Biochemist: The target is a stress-response A/B barrel domain-containing protein from Pseudomonas, possibly one domain of it: MSVHSVIIVWLKEPTNEEHIARLTRACESLRDIPGVREVRFGPRAELDRVSPADDTFDFGTIVTFDSLQAARDYGPHPIHQQAAQVNLQLVERFHSFYFET

The starting design is a 70-residue minibinder: SSDPSPEMRALMADQLGYFEENAENEDYPEEDRAEMKRLIALLKEHGDELTSDEKVAVFDALFEIVQANQ

How does it sit?

Structural biologist: Every structure and change in binding here comes from computation, not measurement. The binder's helices 1 and 3 lie against a target helix and the strand after it. Its Met8, Leu11, Met12 and Phe59 gather around the target's Leu88, with Glu7, Met8 and Leu11 meeting the target's Phe94. Further along, the binder's Asp14, Gln15, Tyr18, Asp60 and Phe63 face a row of target glutamines at 81, 82, 85 and 89. This design is our baseline until a variant improves on it.

Biochemist: What does F63T, in helix 3, do?

Structural biologist: Predicted binding is about the same. The phenyl ring rests on the target's Gln82 and Gln85, whereas threonine only grazes Gln85. The binder's Asp60 also loses its hydrogen bond to Gln85 and its packing on Gln89, so these contacts seem to contribute little. The baseline stays.

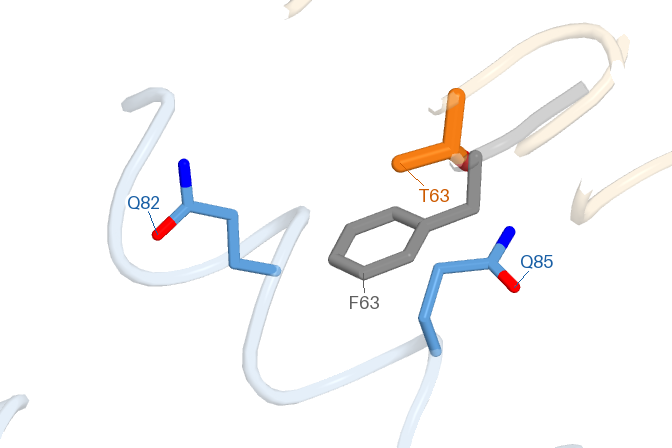
F63T beside the target's Gln82 and Gln85, with the old side chain gray, the new one orange and target residues blue. Only one of the repeated predictions is pictured each time, with dashes for its possible hydrogen bonds; a bond that most other predictions lack is treated as absent in the text.

Biochemist: How about S5Y, M12A, Q15S and Y18W together?

Structural biologist: Computed binding drops sharply, and the model cannot place the variant reliably. In the baseline, loop residue Ser5 brushes the target's Glu92 and Arg93. In helix 1, Met12 meets the target's Leu88, Gln15 its Ala84 and Gln85, and Tyr18 its Gln81. Two side chains grow and two shrink, so no single substitution can take the blame.

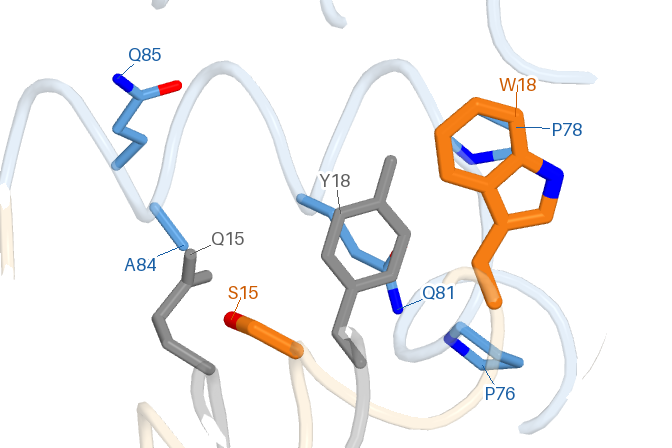
Q15S and Y18W with the target's Pro76, Pro78, Gln81, Ala84 and Gln85.

Biochemist: And E7H, in helix 1?

Structural biologist: That is a much poorer predicted binder. Glu7 lies against the target's Phe94 and hydrogen-bonds to its His95. Histidine trades a flexible, negatively charged side chain for a stiff ring, which may fit badly beside the strand, though there is no dependable pose to check.

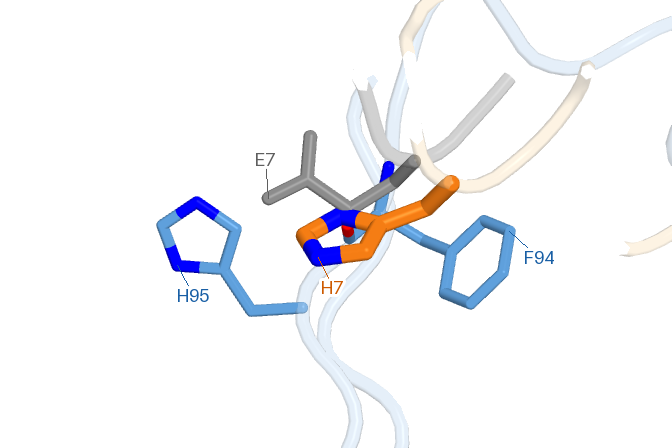
E7H near the target's Phe94 and His95.

Biochemist: What happens with L11I, a turn further along?

Structural biologist: Predicted binding is weaker. Leu11 nestles among the target's Ala84, Asn87, Leu88 and Phe94. Isoleucine is equally large and greasy but branches nearer the backbone, so I infer that shape matters here. Where the variant would sit is uncertain.

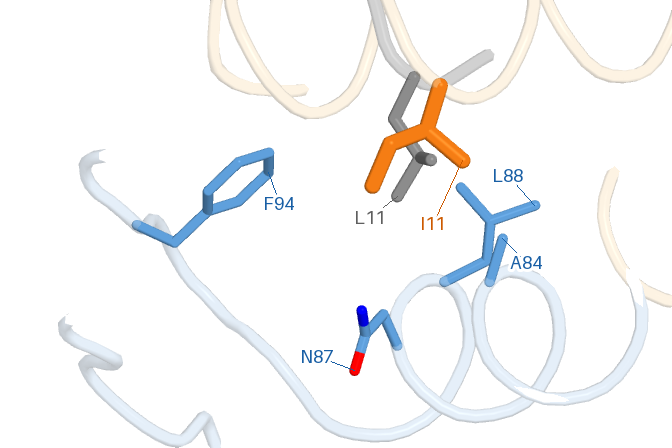
L11I among the target's Ala84, Asn87, Leu88 and Phe94.

Biochemist: What about Q15G, in the same helix?

Structural biologist: By the model, it is far less likely to bind, and no convincing complex emerges. Gln15 touches the target's Ala84 and hydrogen-bonds to its Gln85. Glycine has no side chain to do either and tends to destabilize helices. Both effects could contribute.

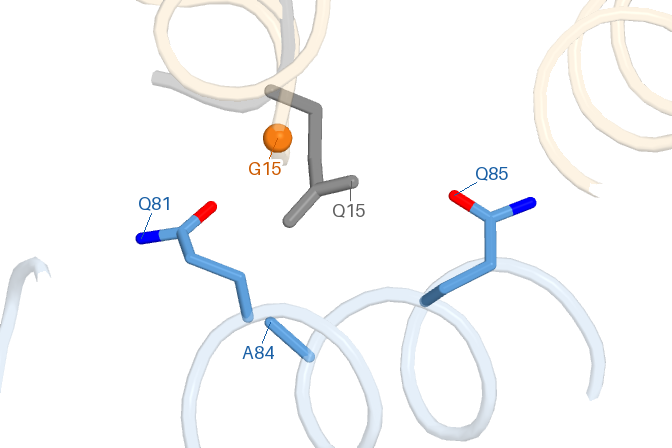
Q15G, laid onto the baseline's pose, with the target's Gln81, Ala84 and Gln85.

Biochemist: How does S5V fare, in the loop before helix 1?

Structural biologist: Computed binding goes down steeply, leaving the placement unresolved. Ser5 has only a glancing contact with the target's Glu92 and Arg93, which hardly explains it. Serine often caps the start of a helix and can bond to exposed backbone, and valine lacks the hydroxyl for either job.

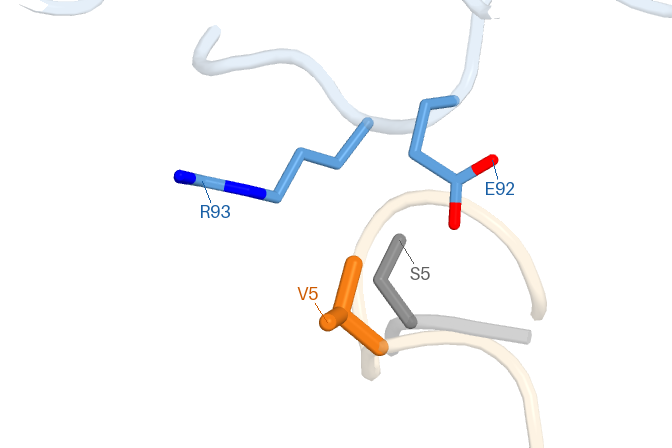
S5V, laid onto the baseline's pose, beside the target's Glu92 and Arg93.

Biochemist: What does E7D give?

Structural biologist: Essentially unchanged predicted binding. The shorter aspartate still leans on the target's Phe94 and hydrogen-bonds to that residue's backbone instead of to His95. The binder's Gln15 also gains contact with the target's Leu88. It looks like an even trade, and the baseline keeps Glu7.

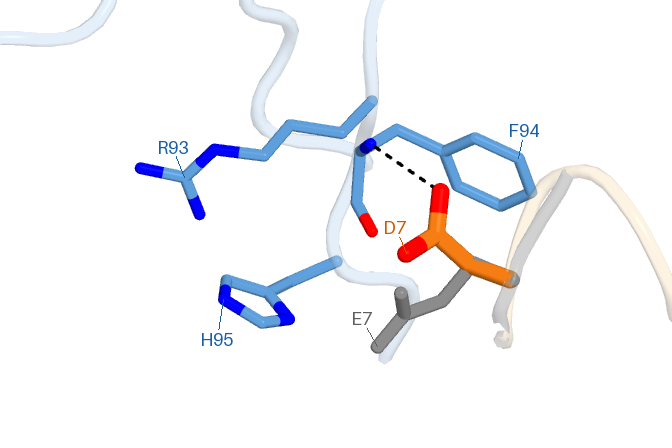
E7D alongside the target's Arg93, Phe94 and His95.

Biochemist: Suppose we combine S1E, D14E, F59E and D60M.

Structural biologist: The result is a poorer predicted binder, with no trustworthy pose. In the baseline, Ser1 has no steady contact, Asp14 hydrogen-bonds to the target's Gln81, Phe59 covers its Leu88, and Asp60 bonds to its Gln85 and Gln89. A charge against Leu88 could be costly, but F59E is not isolated here.

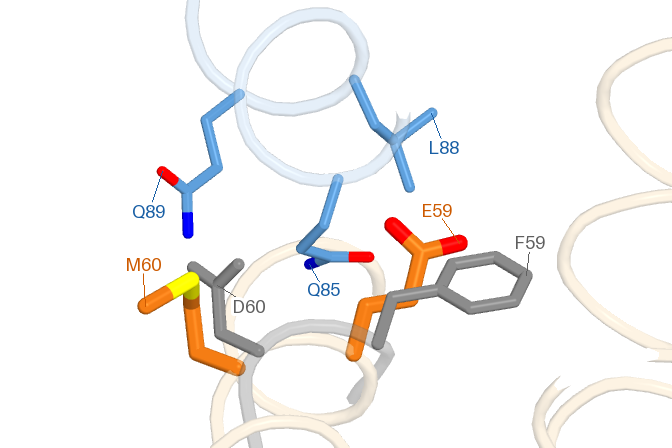
F59E and D60M, laid onto the baseline's pose, with the target's Gln85, Leu88 and Gln89.

Biochemist: And E7Y?

Structural biologist: Predicted binding is far weaker. Whether tyrosine preserves anything of glutamate's contacts with the target's Phe94 and His95 is unclear, because the pose is unreliable. With histidine and tyrosine both faring badly and aspartate tolerated, there may be too little room for a ring.

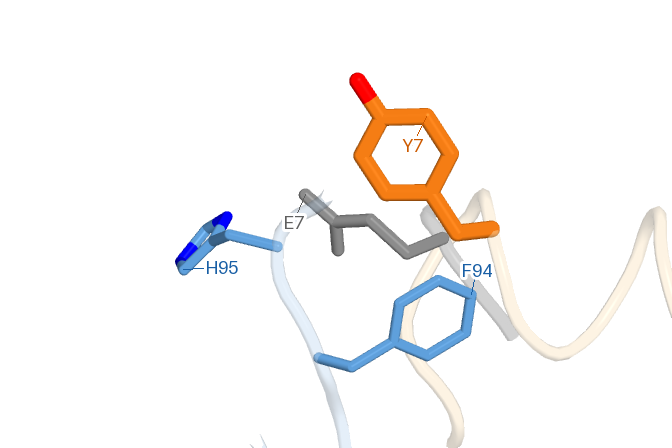
E7Y next to the target's Phe94 and His95.

Biochemist: What comes of M8E, F59Q, F63M and Q67N together?

Structural biologist: Computed binding goes down, and the variant finds no clear position. In the baseline, Met8 touches the target's Leu88 and Phe94, and Phe59 shares Leu88. Phe63 lies on the target's Gln82 and Gln85, while Gln67 skims Gln82. Turning two nonpolar partners of Leu88 polar is a plausible cause, though the four effects cannot be separated.

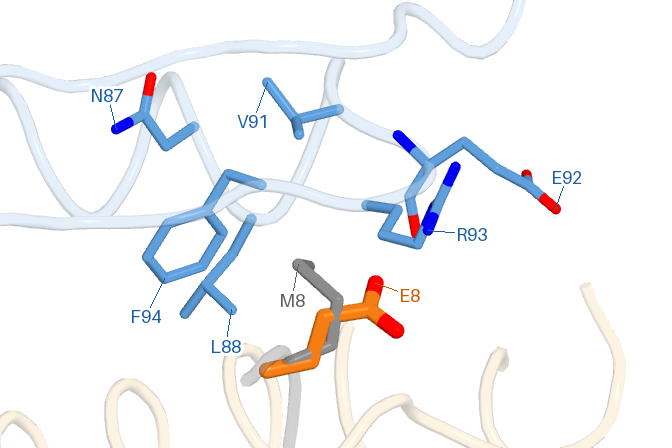
M8E with the target's Asn87, Leu88, Val91, Glu92, Arg93 and Phe94.

Biochemist: And the combination of L11H, F19I, F63Y and Q67R?

Structural biologist: It is less likely to bind, by the model, and its pose is doubtful. The baseline's Phe19, Phe63 and Gln67 lie along the target's Gln82 and Gln85, with only Phe63 in firm contact. L11H puts a polar ring where leucine meets the target's Leu88 and Phe94. I suspect that substitution, but the others could contribute.

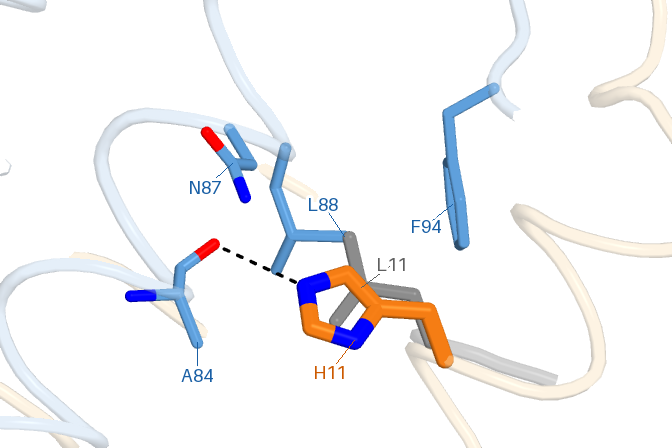
L11H among the target's Ala84, Asn87, Leu88 and Phe94.

Biochemist: What about Q67E alone, in helix 3?

Structural biologist: Computed binding hardly moves. Gln67 just reaches the target's Gln82, and glutamate makes no lasting contact. This position seems peripheral, and the starting design remains the baseline.

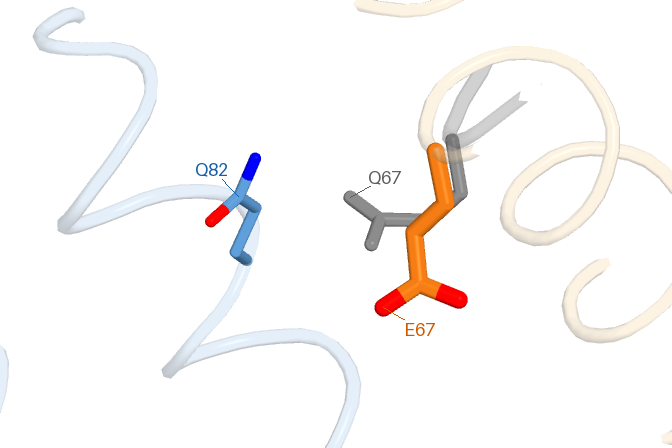
Q67E near the target's Gln82.

Biochemist: How do P4E, E7S, M12I and D60H do together?

Structural biologist: Predicted binding is stronger, and this becomes the baseline. Glu4, like the proline, stays clear of the target. Ser7 packs against the target's Phe94 and hydrogen-bonds to its backbone, replacing the bond to His95. Ile12 scarcely reaches the target's Leu88, and His60 merely brushes its Gln85, giving up aspartate's bonds to Gln85 and Gln89.

Elsewhere, the binder's Ser5 now bonds to the backbone of the target's Glu92 and rests on Arg93, and the binder's Val56 meets Leu88. The binder's Leu11, Asp14 and Gln15 lose contact with the target's Asn87, Gln81 and Ala84, respectively. A closer grip on the strand may outweigh the losses, but no one substitution can be credited yet.

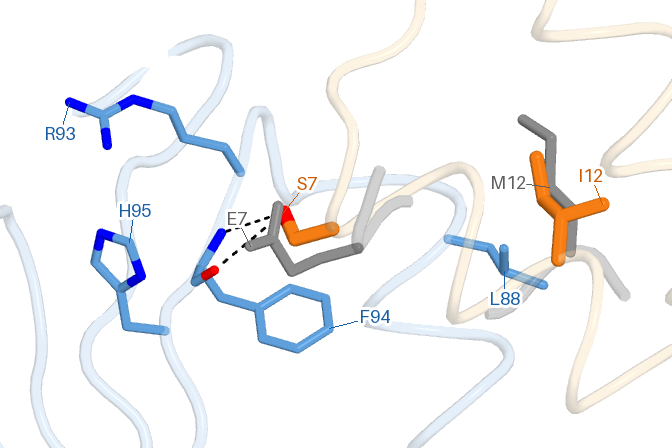
E7S and M12I with the target's Leu88, Arg93, Phe94 and His95.

Biochemist: What if I12M restores the methionine?

Structural biologist: Computed binding goes up substantially, making this the new baseline. Methionine settles against the target's Leu88, where isoleucine hardly makes contact. Its longer, unbranched chain presumably spans the gap, which suggests the previous variant gains despite Ile12. We carry forward Glu4, Ser7 and His60, with Met12 restored.

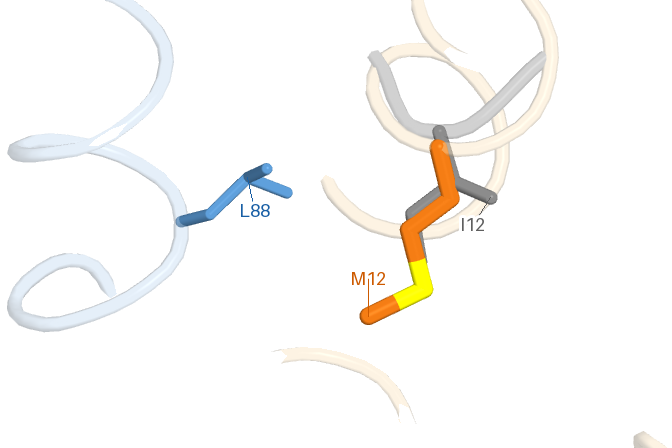
I12M beside the target's Leu88.

Biochemist: And restoring the glutamate with S7E?

Structural biologist: That makes a far poorer predicted binder. Glutamate still touches the target's Phe94 and regains the bond to His95, but the bond to Phe94's backbone goes, as does the one from the binder's Ser5 to the target's Glu92 backbone. So Ser7 matters in its own right, probably by letting both serines engage the strand. That would also fit aspartate's neutral result, since it gains only the Phe94 bond.

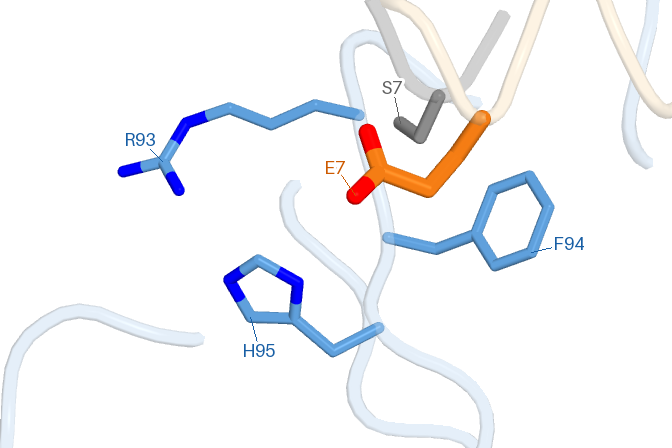
S7E alongside the target's Arg93, Phe94 and His95.

Biochemist: What does F63N do to this baseline?

Structural biologist: Predicted binding stays about level. Asparagine keeps contact with the target's Gln85 and hydrogen-bonds to its Gln82, where the ring simply packs. The binder's Phe19 also comes to rest on Gln85. As with threonine, the ring appears dispensable, but the baseline retains Phe63.

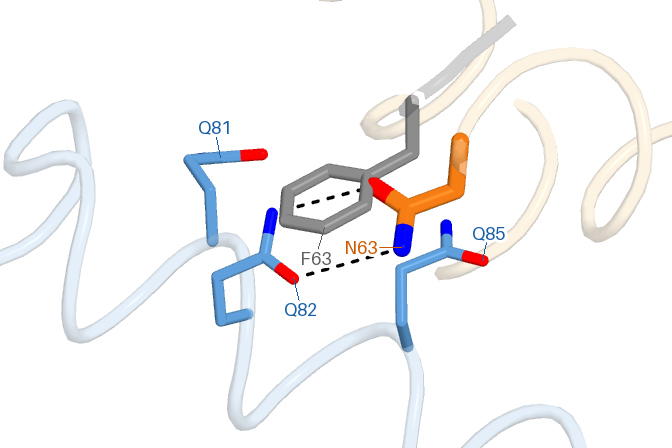
F63N with the target's Gln81, Gln82 and Gln85.

Biochemist: How about D14Y, in helix 1?

Structural biologist: Computed binding falls. Asp14 has no steady target contact in this baseline, while tyrosine reaches the target's Gly75, packing there and hydrogen-bonding to its backbone. The added contacts don't explain the decline, and we keep Asp14.

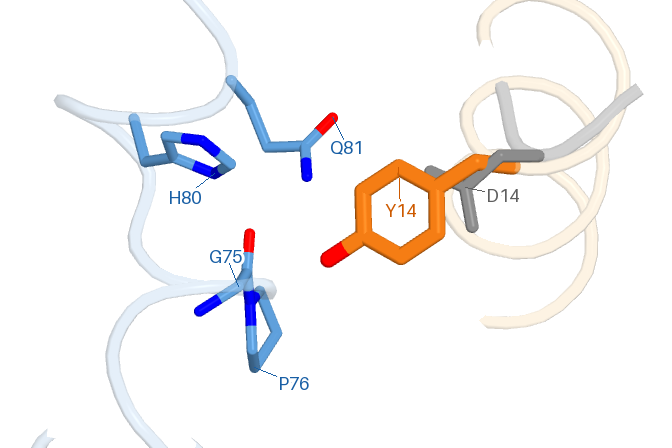
D14Y with the target's Gly75, Pro76, His80 and Gln81.

Biochemist: What happens with L11M?

Structural biologist: The variant is much less likely to bind, by the model. Leucine here touches the target's Asn87, Leu88 and Phe94, and methionine keeps those and adds Ala84, so no lost contact accounts for it. Together with the isoleucine result, this suggests that leucine's particular shape suits the site.

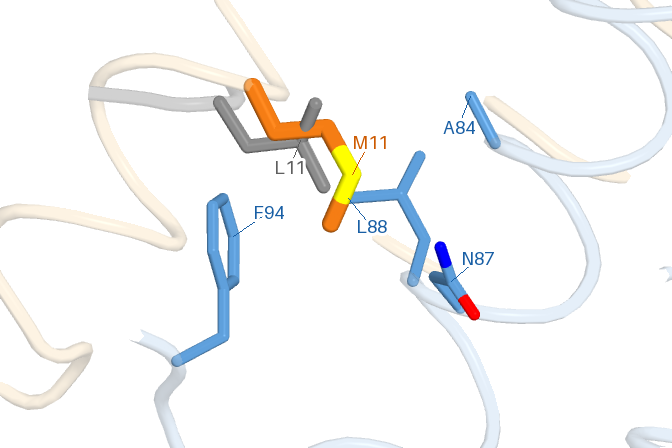
L11M among the target's Ala84, Asn87, Leu88 and Phe94.

Biochemist: And M8I, near the start of helix 1?

Structural biologist: It is a better predicted binder and becomes the baseline. Methionine contacts the target's Leu88, Val91 and Phe94, while isoleucine keeps just Val91 and Phe94. A compact, less flexible side chain may fit these nonpolar neighbors more snugly, although the contacts alone don't show why it gains.

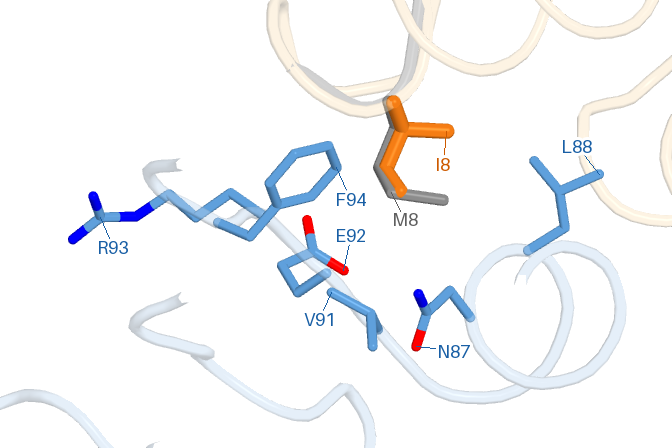
M8I with the target's Asn87, Leu88, Val91, Glu92, Arg93 and Phe94.

Biochemist: Where does that leave the design?

Structural biologist: That variant is the best overall, with a confidently modelled interface and far stronger predicted binding than the start. It carries P4E, E7S, M8I and D60H: SSDESPSIRALMADQLGYFEENAENEDYPEEDRAEMKRLIALLKEHGDELTSDEKVAVFHALFEIVQANQ

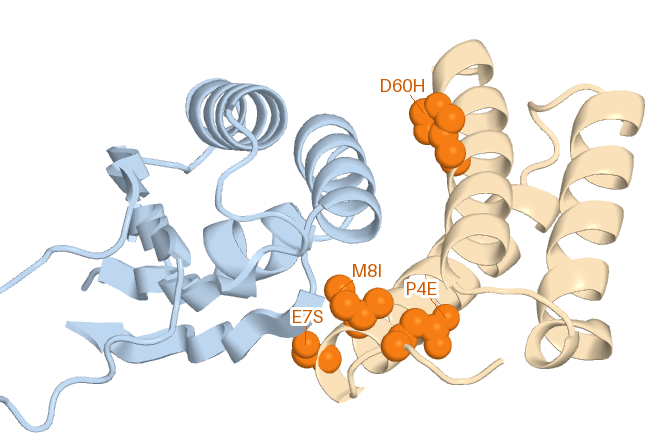
The whole final complex, with the target pale blue, the binder pale orange and side chains that differ from the start as orange spheres.

Biochemist: So what does this target want from a binder?

Structural biologist: The predictions favor small polar side chains along the target's strand, with the binder's Ser5 and Ser7 hydrogen-bonding to the backbone of Glu92 and Phe94. Beside them, they favor well-shaped nonpolar ones: Ile8 on the target's Val91 and Phe94, Leu11 on its Leu88 and Phe94, and Met12 reaching Leu88, which the binder's Val56 and Phe59 also cover.

Toward the far end, the binder's Gln15 hydrogen-bonds to the target's Gln81, its Tyr18 rests on that residue, and its Gln70 touches the target's Pro78. Binder positions 63 and 67 appear tolerant, and the contributions of Glu4 and His60 are unresolved.

On the binder, the predictions argue against rings or glutamate at 7, valine at 5, isoleucine or methionine at 11, isoleucine at 12, tyrosine at 14 and glycine at 15. Polar replacements around the target's Leu88 also look risky, though that evidence comes only from combined substitutions.